# Mutational analysis of a minibinder against an HTH hxlR-type domain-containing protein

The target was an HTH hxlR-type domain-containing protein from Bacteroidota.

Target sequence: MKRTEFKSCSCAMQRSMGILGTRWKPVIIYTLRDRKARFGQLDAMIEHISRKVLTTSLKELEEDGIIFREEFKELPPRVEYSLTGKGKALIPIMCQLAKWNEDFYEEPEMAMV

Starting minibinder sequence: DSPRELRELGNFFGGLGAIFRIAQANLERGLSPDEVSRALDEVVREAEGARAIDAMLDAFRREARANPDDPASLLRAFLRLMASR

Folding the sequences together gives this model.
């Protein structure tokens, strides 16, 4: 890999790892893969995420164009989150990485059976 | 999607990101094999339960020892593993 191409690849990978190389953003993206969801639904589905971290993560994902936030003028107002086309494109990538993890997975000896 | 499955997903991707950041730091300023090993040890603590991360950590320790004068070796190895999928 040429030095110029290598630096360009590293910068692009850095942007990708800012999303996929984190604990909570991949979980949020995966949870939205086949649904729209409200904040409370995400909070309930994603165990142990704090509301502050969920709020910050959703804001950052929206700023990055991965999700979009729809506000419906109802009484009371309803807000839903969903993947953009860019966000949906990450799903097969995440699934391939998760499959790679399974292929590398070595079961500990079942001595405790 | 169970809570256990989501937790494992988060641990895996969090660990992957931490390993990438070590490879990037090595590229940018050059890390000795001992510095790489210490940084990877911290990832083990954070990624408890992500066994593919453990295997990757071992491979990266070996790569750093085999190529101590190549600051791009870890990032190249990371990109190679990503491309093999």
């Amino acid at each position: 890999m040429k030095r110029t191409e290598f630096k360009s690849c590293s910068c692009a990978m850095q942007r990708s790892m800012g999303i996929l190389g984190t604990r909570w953003k991949p979980v949020i993206i995966y949870t939205l893969r086949d649904r729209k969801a409200r904040f409370g639904q995400l909070d309930a589905m994603i165990e142990h995420i704090s509301r502050k971290v969920l709020t910050t993560s959703l804001k950052e994902l929206e700023e990055d164009g991965i999700i979009f936030r729809e506000e419906f003028k109802e009484l009371p107002p309803r807000v839903e989150y969903s993947l953009t086309g860019k966000g949906k494109a990450l799903i097969p990538i995440m699934c391939q990485l998760a499959k790679w993890n399974e292929d590398f997975y070595e079961e500990p000896e079942m001595a405790m059976v | 999607d169970s809570p256990r499955e989501l937790r494992e997903l988060g641990n895996f991707f969090g660990g992957l990101g931490a390993i990438f950041r070590i490879a990037q730091a090595n590229l940018e300023r050059g890390l000795s094999p001992d510095e790489v090993s210490r940084a990877l040890d911290e990832v083990v603590r954070e990624a408890e339960g992500a066994r593919a991360i453990d295997a990757m950590l071992d491979a990266f320790r070996r790569e750093a020892r085999a190529n101590p004068d190549d600051p791009a070796s870890l990032l190249r190895a990371f990109l190679r593993l990503m491309a093999s999928r």

All structures and binding outcomes described here were predicted by computation, and none was measured.

(1) With methionine in place of Leu27, the binder was predicted to grip the target about as well as before. The leucine, in helix 1, had rested against target Phe6, whereas methionine found no lasting partner. That contact therefore seemed to contribute little. The starting design remained the incumbent, the best design so far and the basis for the next step.

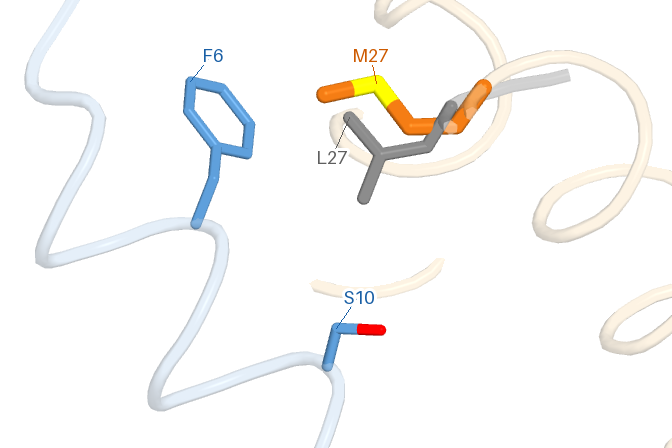
Methionine in place of binder Leu27 near target Phe6 and Ser10, with the old side chain gray, the new one orange and target residues blue. Dashes in these pictures mark polar contacts in a single prediction; the discussion ignores those that don't recur across predictions.

(2) With threonine in place of Gly17, predicted binding was far worse, and the mutation was dropped. This helix 1 glycine had only grazed target Met17 and Gly21, and the variant could not be placed reliably on the target. Glycine lets a helix approach another surface very closely, so a branched side chain probably had no room there.

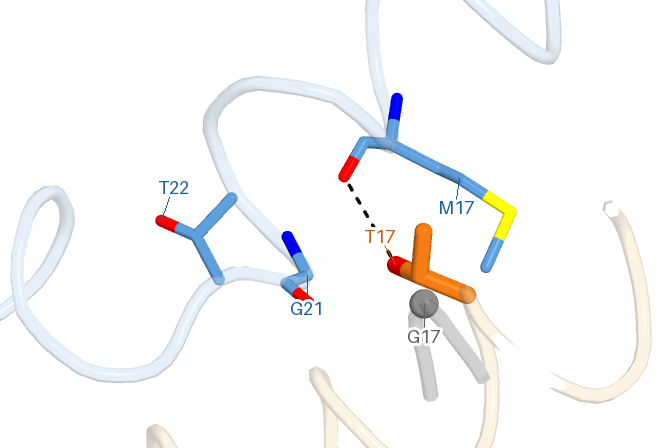
Threonine in place of binder Gly17, with target Met17, Gly21 and Thr22.

(3) Upon introduction of alanine in place of Leu6 and isoleucine in place of both Phe20 and Arg76, the complex was predicted to form far less readily. In the incumbent, which was retained, Leu6 of helix 1 lay against target Val27 and Tyr30, and Phe20 covered target Met13, Gln14 and Met17. Arg76, in helix 4, merely brushed target Phe6. The variant gave no dependable structure, so lost nonpolar packing was only a plausible cause.

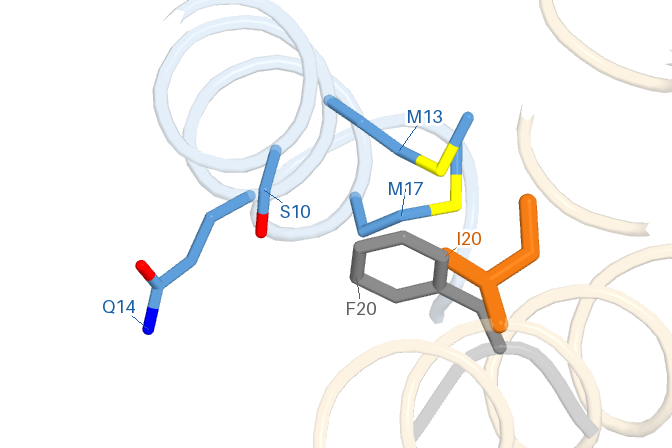
Isoleucine in place of binder Phe20, with target Ser10, Met13, Gln14 and Met17.

(4) Next to the incumbent, a variant with valine in place of Leu9, glutamine in place of Gly17 and methionine in place of Phe20 was predicted to bind far worse and was discarded. These helix 1 mutations shortened the partner of target Tyr30, added bulk beside target Gly21 and removed the ring over target Met13, Gln14 and Met17. No credible bound arrangement emerged. Crowding at position 17 would agree with step 2, although it was not isolated here.

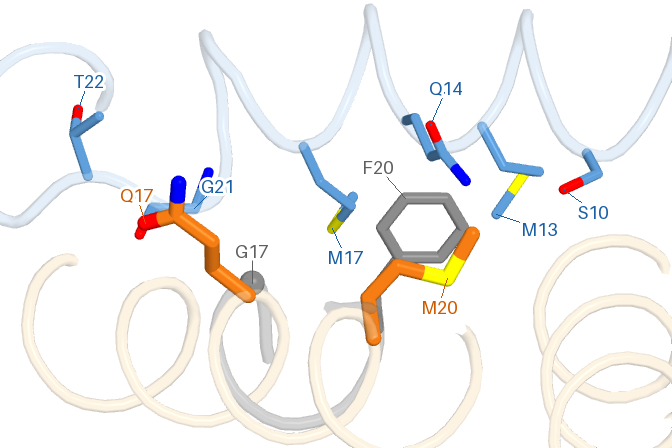
Methionine in place of binder Phe20 and glutamine in place of Gly17, with target Met13, Gln14, Met17 and Gly21.

(5) Given glutamine in place of Arg85, binding was expected to improve, and this variant became the incumbent. The arginine at the binder's C-terminus had leaned on target Trp100 and formed a salt bridge with target Asp103. Glutamine kept only the tryptophan contact. The ion pair was apparently dispensable, as can happen at a flexible terminus where water competes for both charges.

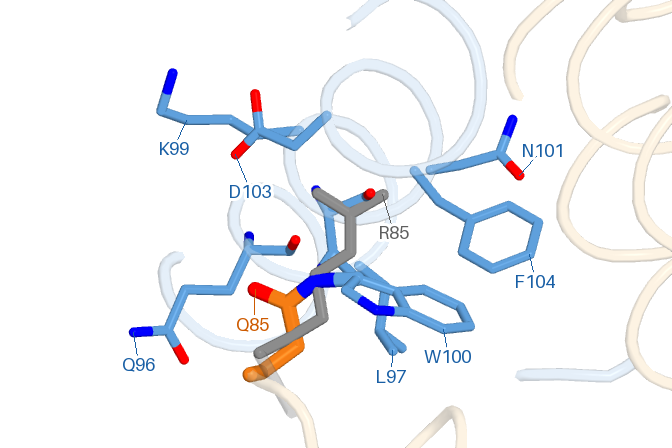
Glutamine in place of binder Arg85, with target Leu97, Trp100 and Asp103.

(6) Methionine in place of Gln85 probably improved binding, according to the prediction, and was carried forward. It preserved the contact with target Trp100 and also reached target Leu97. A flexible, nonpolar side chain suits such aromatic and aliphatic neighbours, and the wider packing may have accounted for the gain.

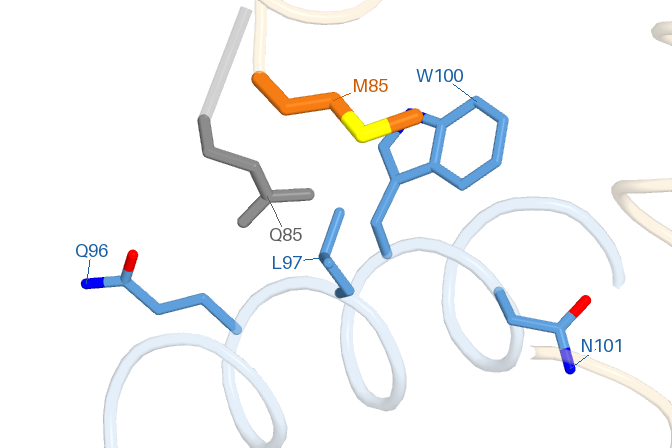
Methionine in place of binder Gln85, with target Gln96, Leu97, Trp100 and Asn101.

(7) With serine in place of Gly17, the binder was predicted to grip the target far worse, and glycine stayed. Where glycine had lightly met target Met17 and Gly21, even this small side chain left the complex without a reliable structure. Together with steps 2 and 4, this suggested that the difficulty lay in having a side chain at all, branched or otherwise.

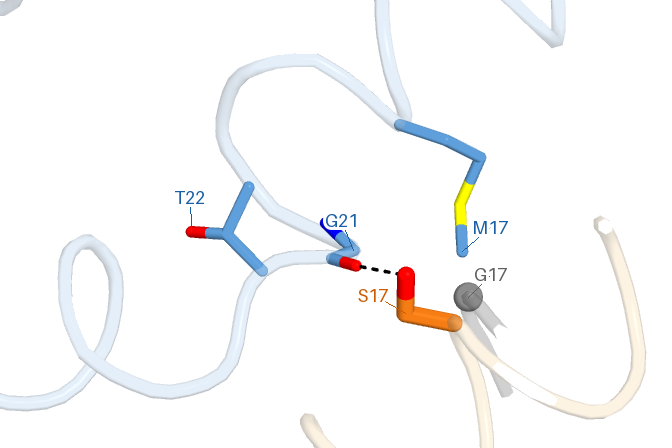
Serine in place of binder Gly17, with target Met17, Gly21 and Thr22.

(8) Under the combination of phenylalanine in place of Leu6, alanine in place of Leu9 and tryptophan in place of Phe13, computed binding was far worse, and none was kept. Both leucines had engaged target Val27 and Tyr30. The new phenylalanine met target Tyr30 and Met94, while alanine made no persistent contact. Tryptophan retained the partners of Phe13, namely target Leu20, Pro26, Met94 and Leu97. Lost packing on target Val27 or strain from the larger rings could have been responsible.

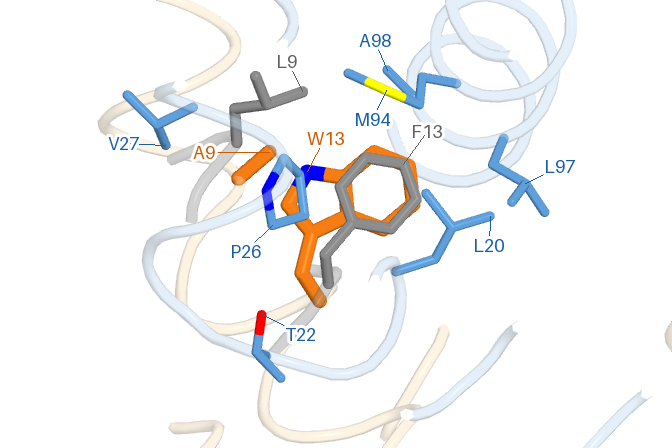
Tryptophan in place of binder Phe13 and alanine in place of Leu9, with target Leu20, Pro26, Val27, Met94 and Leu97.

(9) Upon introduction of serine in place of Asp1, the complex was predicted to form more readily, giving a new incumbent. The N-terminal aspartate had lain against target Tyr30 and formed a salt bridge with target Arg33, whereas serine only skimmed both. The contacts did not explain the gain, but a neutral polar residue had again outperformed a charged one at a terminus.

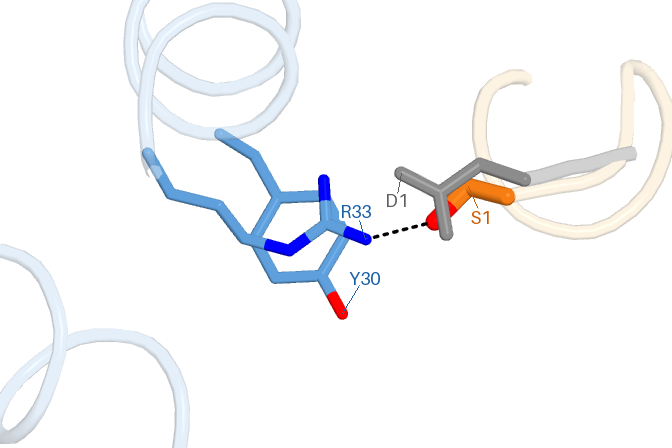
Serine in place of binder Asp1, with target Tyr30 and Arg33.

(10) Compared with the incumbent, a variant with tyrosine in place of Phe20, valine in place of Ile22 and proline in place of Ala50 was predicted to bind worse and was set aside. Tyrosine kept the ring's packing and added hydrogen bonds to the backbone of target Ser10 and Gln14. Position 22 stayed off the interface, and loop position 50 still only brushed target Asn101. Elsewhere, binder Phe12 and Ala52 lost contact with target Trp100, and binder Leu16 with target Met17, which may have outweighed the new bonds.

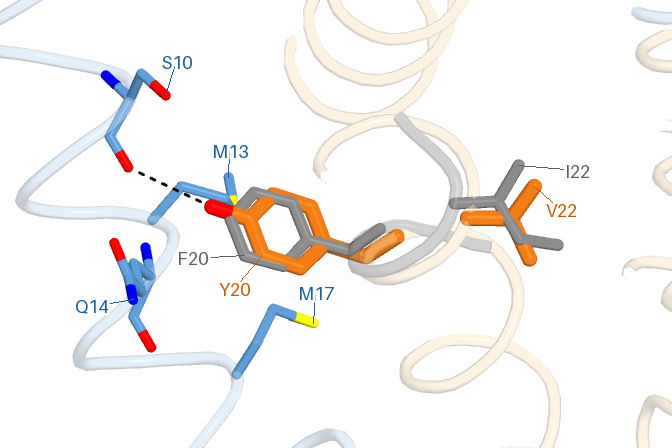
Tyrosine in place of binder Phe20 and valine in place of Ile22, with target Ser10, Met13, Gln14 and Met17.

(11) Given phenylalanine in place of Ala52, binding was expected to diminish, so the incumbent stood. This helix 3 alanine had nestled against target Trp100, Asn101 and Phe104, with its backbone hydrogen-bonded to the asparagine. Phenylalanine made only glancing contact with target Asn101 and Tyr105, and binder Phe12 and Met56 both parted from target Trp100. The ring was probably too large to let the helix sit close.

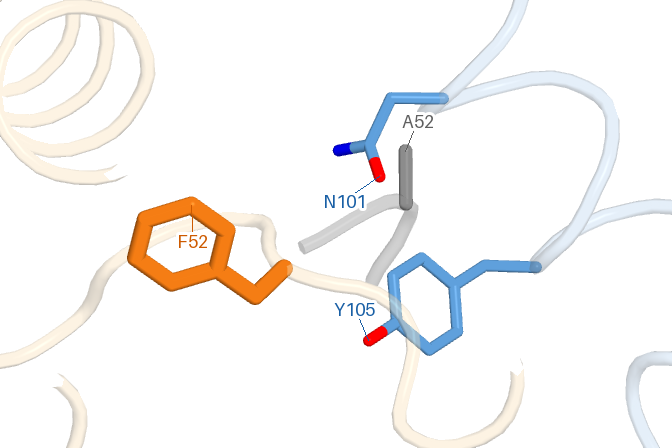
Phenylalanine in place of binder Ala52, with the old binder overlaid on the new pose beside target Asn101 and Tyr105.

(12) Leucine in place of Ala77, glutamate in place of Leu79 and glutamine in place of Met85 together improved predicted binding, and all were carried forward. In helix 4, position 77 made no stable contact before or after. Leu79 had pressed on target Phe6 and Met13, while glutamate only grazed target Cys9, Ser10 and Met13. Gln85 retained the packing on target Leu97 and Trp100, hydrogen-bonded to the latter and used its backbone to bond to target Gln96. Binder Met82 also reached that tryptophan. These additions may have helped, but glutamine had trailed methionine in step 6, and no single mutation could be credited.

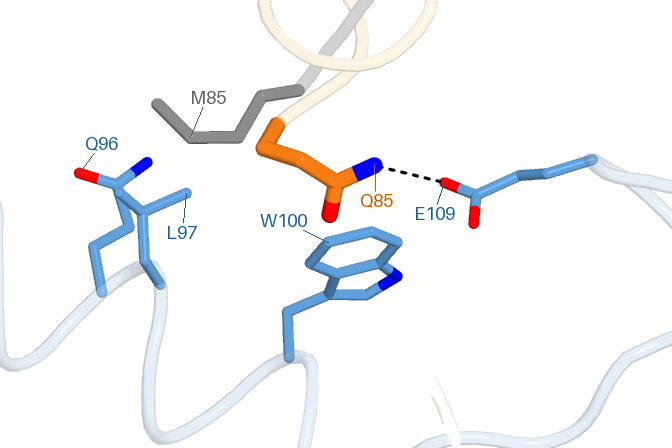
Glutamine in place of binder Met85, with target Gln96, Leu97 and Trp100.

(13) With isoleucine in place of Leu81, the binder was predicted to grip the target worse, and leucine was retained. This helix 4 leucine had touched target Met110, a contact its isomer failed to hold. Although new contacts appeared with target Cys9 and Tyr105, binder Phe12 lost target Trp100 and binder Ala52 lost target Phe104. Branching nearer the backbone may have disturbed the fit beyond the mutated site.

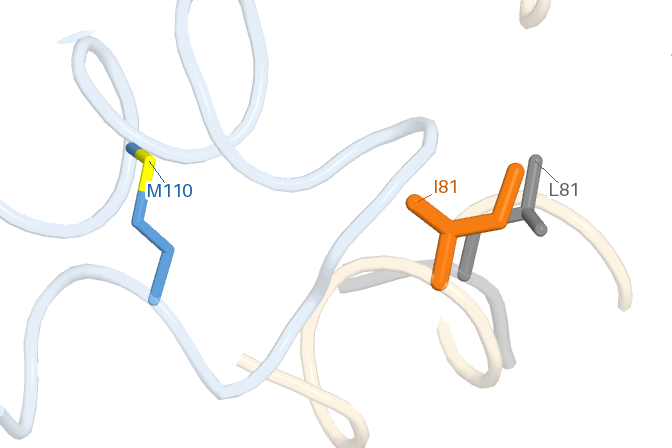
Isoleucine in place of binder Leu81, with target Met110.

(14) With arginine in place of Phe20, computed binding was essentially unaffected, and the incumbent was unchanged. Of target Met13, Gln14 and Met17, arginine held only the last. Elsewhere, binder Arg7 gained a salt bridge with target Glu47, and binder Arg62 a hydrogen bond to the backbone of target Val113. These bonds and the long aliphatic stem of arginine may have compensated for the missing ring.

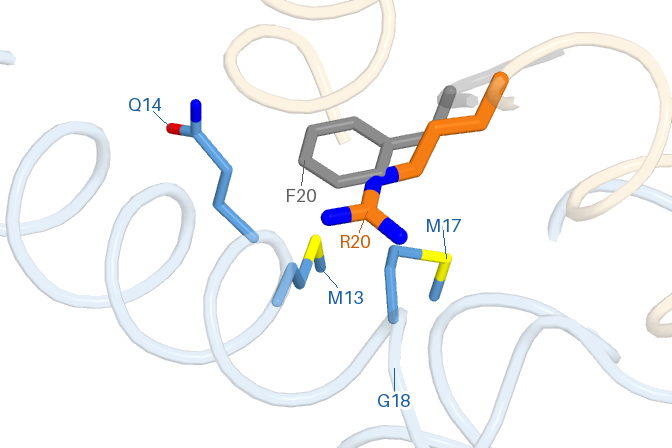
Arginine in place of binder Phe20, with target Met13, Gln14, Met17 and Gly18.

(15) Upon introduction of isoleucine in place of Leu9, tyrosine in place of Phe20 and leucine in place of Glu79, the complex was predicted to form less readily, and the set was rejected. Isoleucine added target Pro26 to its partners Val27 and Tyr30. Tyrosine kept the ring's packing and bonded to the backbone of target Gln14, and leucine regained target Phe6 and Met13. These richer contacts left the decline unexplained.

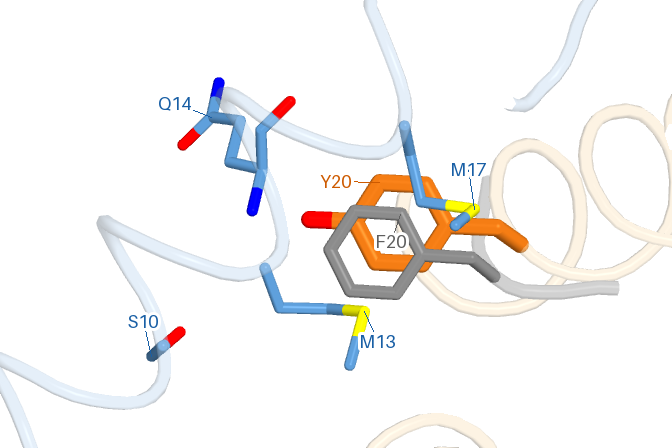
Tyrosine in place of binder Phe20, with target Ser10, Met13, Gln14 and Met17.

(16) Next to the incumbent, a variant with isoleucine in place of Phe13, aspartate in place of Phe20 and serine in place of Ala52 was predicted to bind worse and was not adopted. Isoleucine no longer reached target Met94, and aspartate scarcely met target Met17. Serine kept only target Phe104, losing the backbone hydrogen bond to target Asn101. The binder also shifted on the target, plausibly because several anchors had loosened at once.

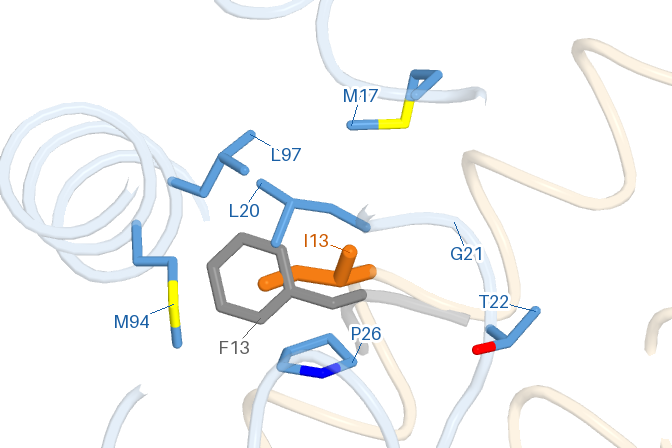
Isoleucine in place of binder Phe13, with target Leu20, Pro26, Met94 and Leu97.

(17) Given leucine in place of Ala55, alanine in place of Leu81 and aspartate in place of Gln85, binding was expected to be greatly diminished, and the incumbent remained. Leu55, in helix 3, still met target Phe104, but neither it nor Ala81 retained target Met110. Aspartate gave up all of the glutamine's contacts with target Gln96, Leu97 and Trp100. A short, charged side chain probably suited that largely nonpolar patch poorly, though its share of the loss was unknown.

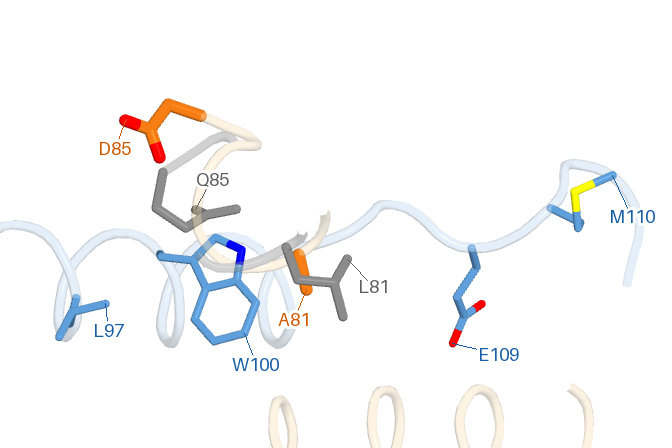
Aspartate in place of binder Gln85 and alanine in place of Leu81, with target Leu97, Trp100, Glu109 and Met110.

(18) Aspartate in place of Phe78 severely impaired predicted binding and was discarded. The helix 4 ring had rested on target Met13 and Met17, and without it no trustworthy complex was obtained. Methionines pack well against aromatic rings but offer little to a carboxylate, so the mutation likely exchanged favorable packing for a buried charge.

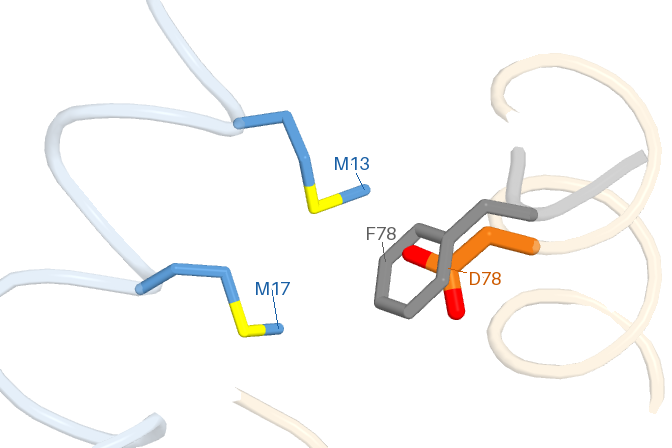
Aspartate in place of binder Phe78, with target Met13 and Met17.

The best design overall was that of step 12, which was predicted to bind far better than the start and had a confidently modelled interface. It carried serine in place of Asp1, leucine in place of Ala77, glutamate in place of Leu79 and glutamine in place of Arg85.

Final sequence: SSPRELRELGNFFGGLGAIFRIAQANLERGLSPDEVSRALDEVVREAEGARAIDAMLDAFRREARANPDDPASLLRLFERLMASQ

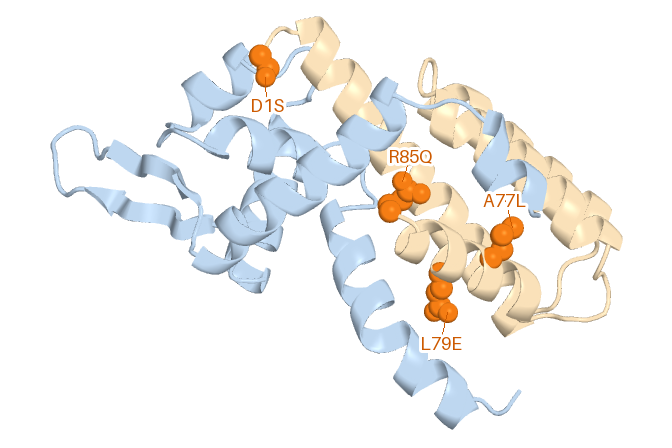
The final complex, with the target pale blue, the binder pale orange and side chains that differ from the start as orange spheres.

The predictions favored a closely fitted, largely nonpolar binding face. Helix 1 supplied Leu6 and Leu9 for target Val27 and Tyr30, Phe12 for the surface around target Trp100, and Phe13 for target Leu20, Pro26, Met94 and Leu97, although none was varied alone. Single mutations supported binder Phe78 against target Met13 and Met17, Leu81 against target Met110, and minimal bulk at binder Gly17 and Ala52. The binder's termini fared better uncharged, with serine at position 1 and glutamine or methionine at position 85, while positions 20 and 27 tolerated arginine and methionine respectively. The predictions argued against a side chain at binder position 17, a large ring at 52, branching near the backbone at 81 and aspartate facing nonpolar patches. Extra hydrogen bonds or salt bridges were no guarantee of better predicted binding, and variants that lost packing on target Trp100 consistently fared worse.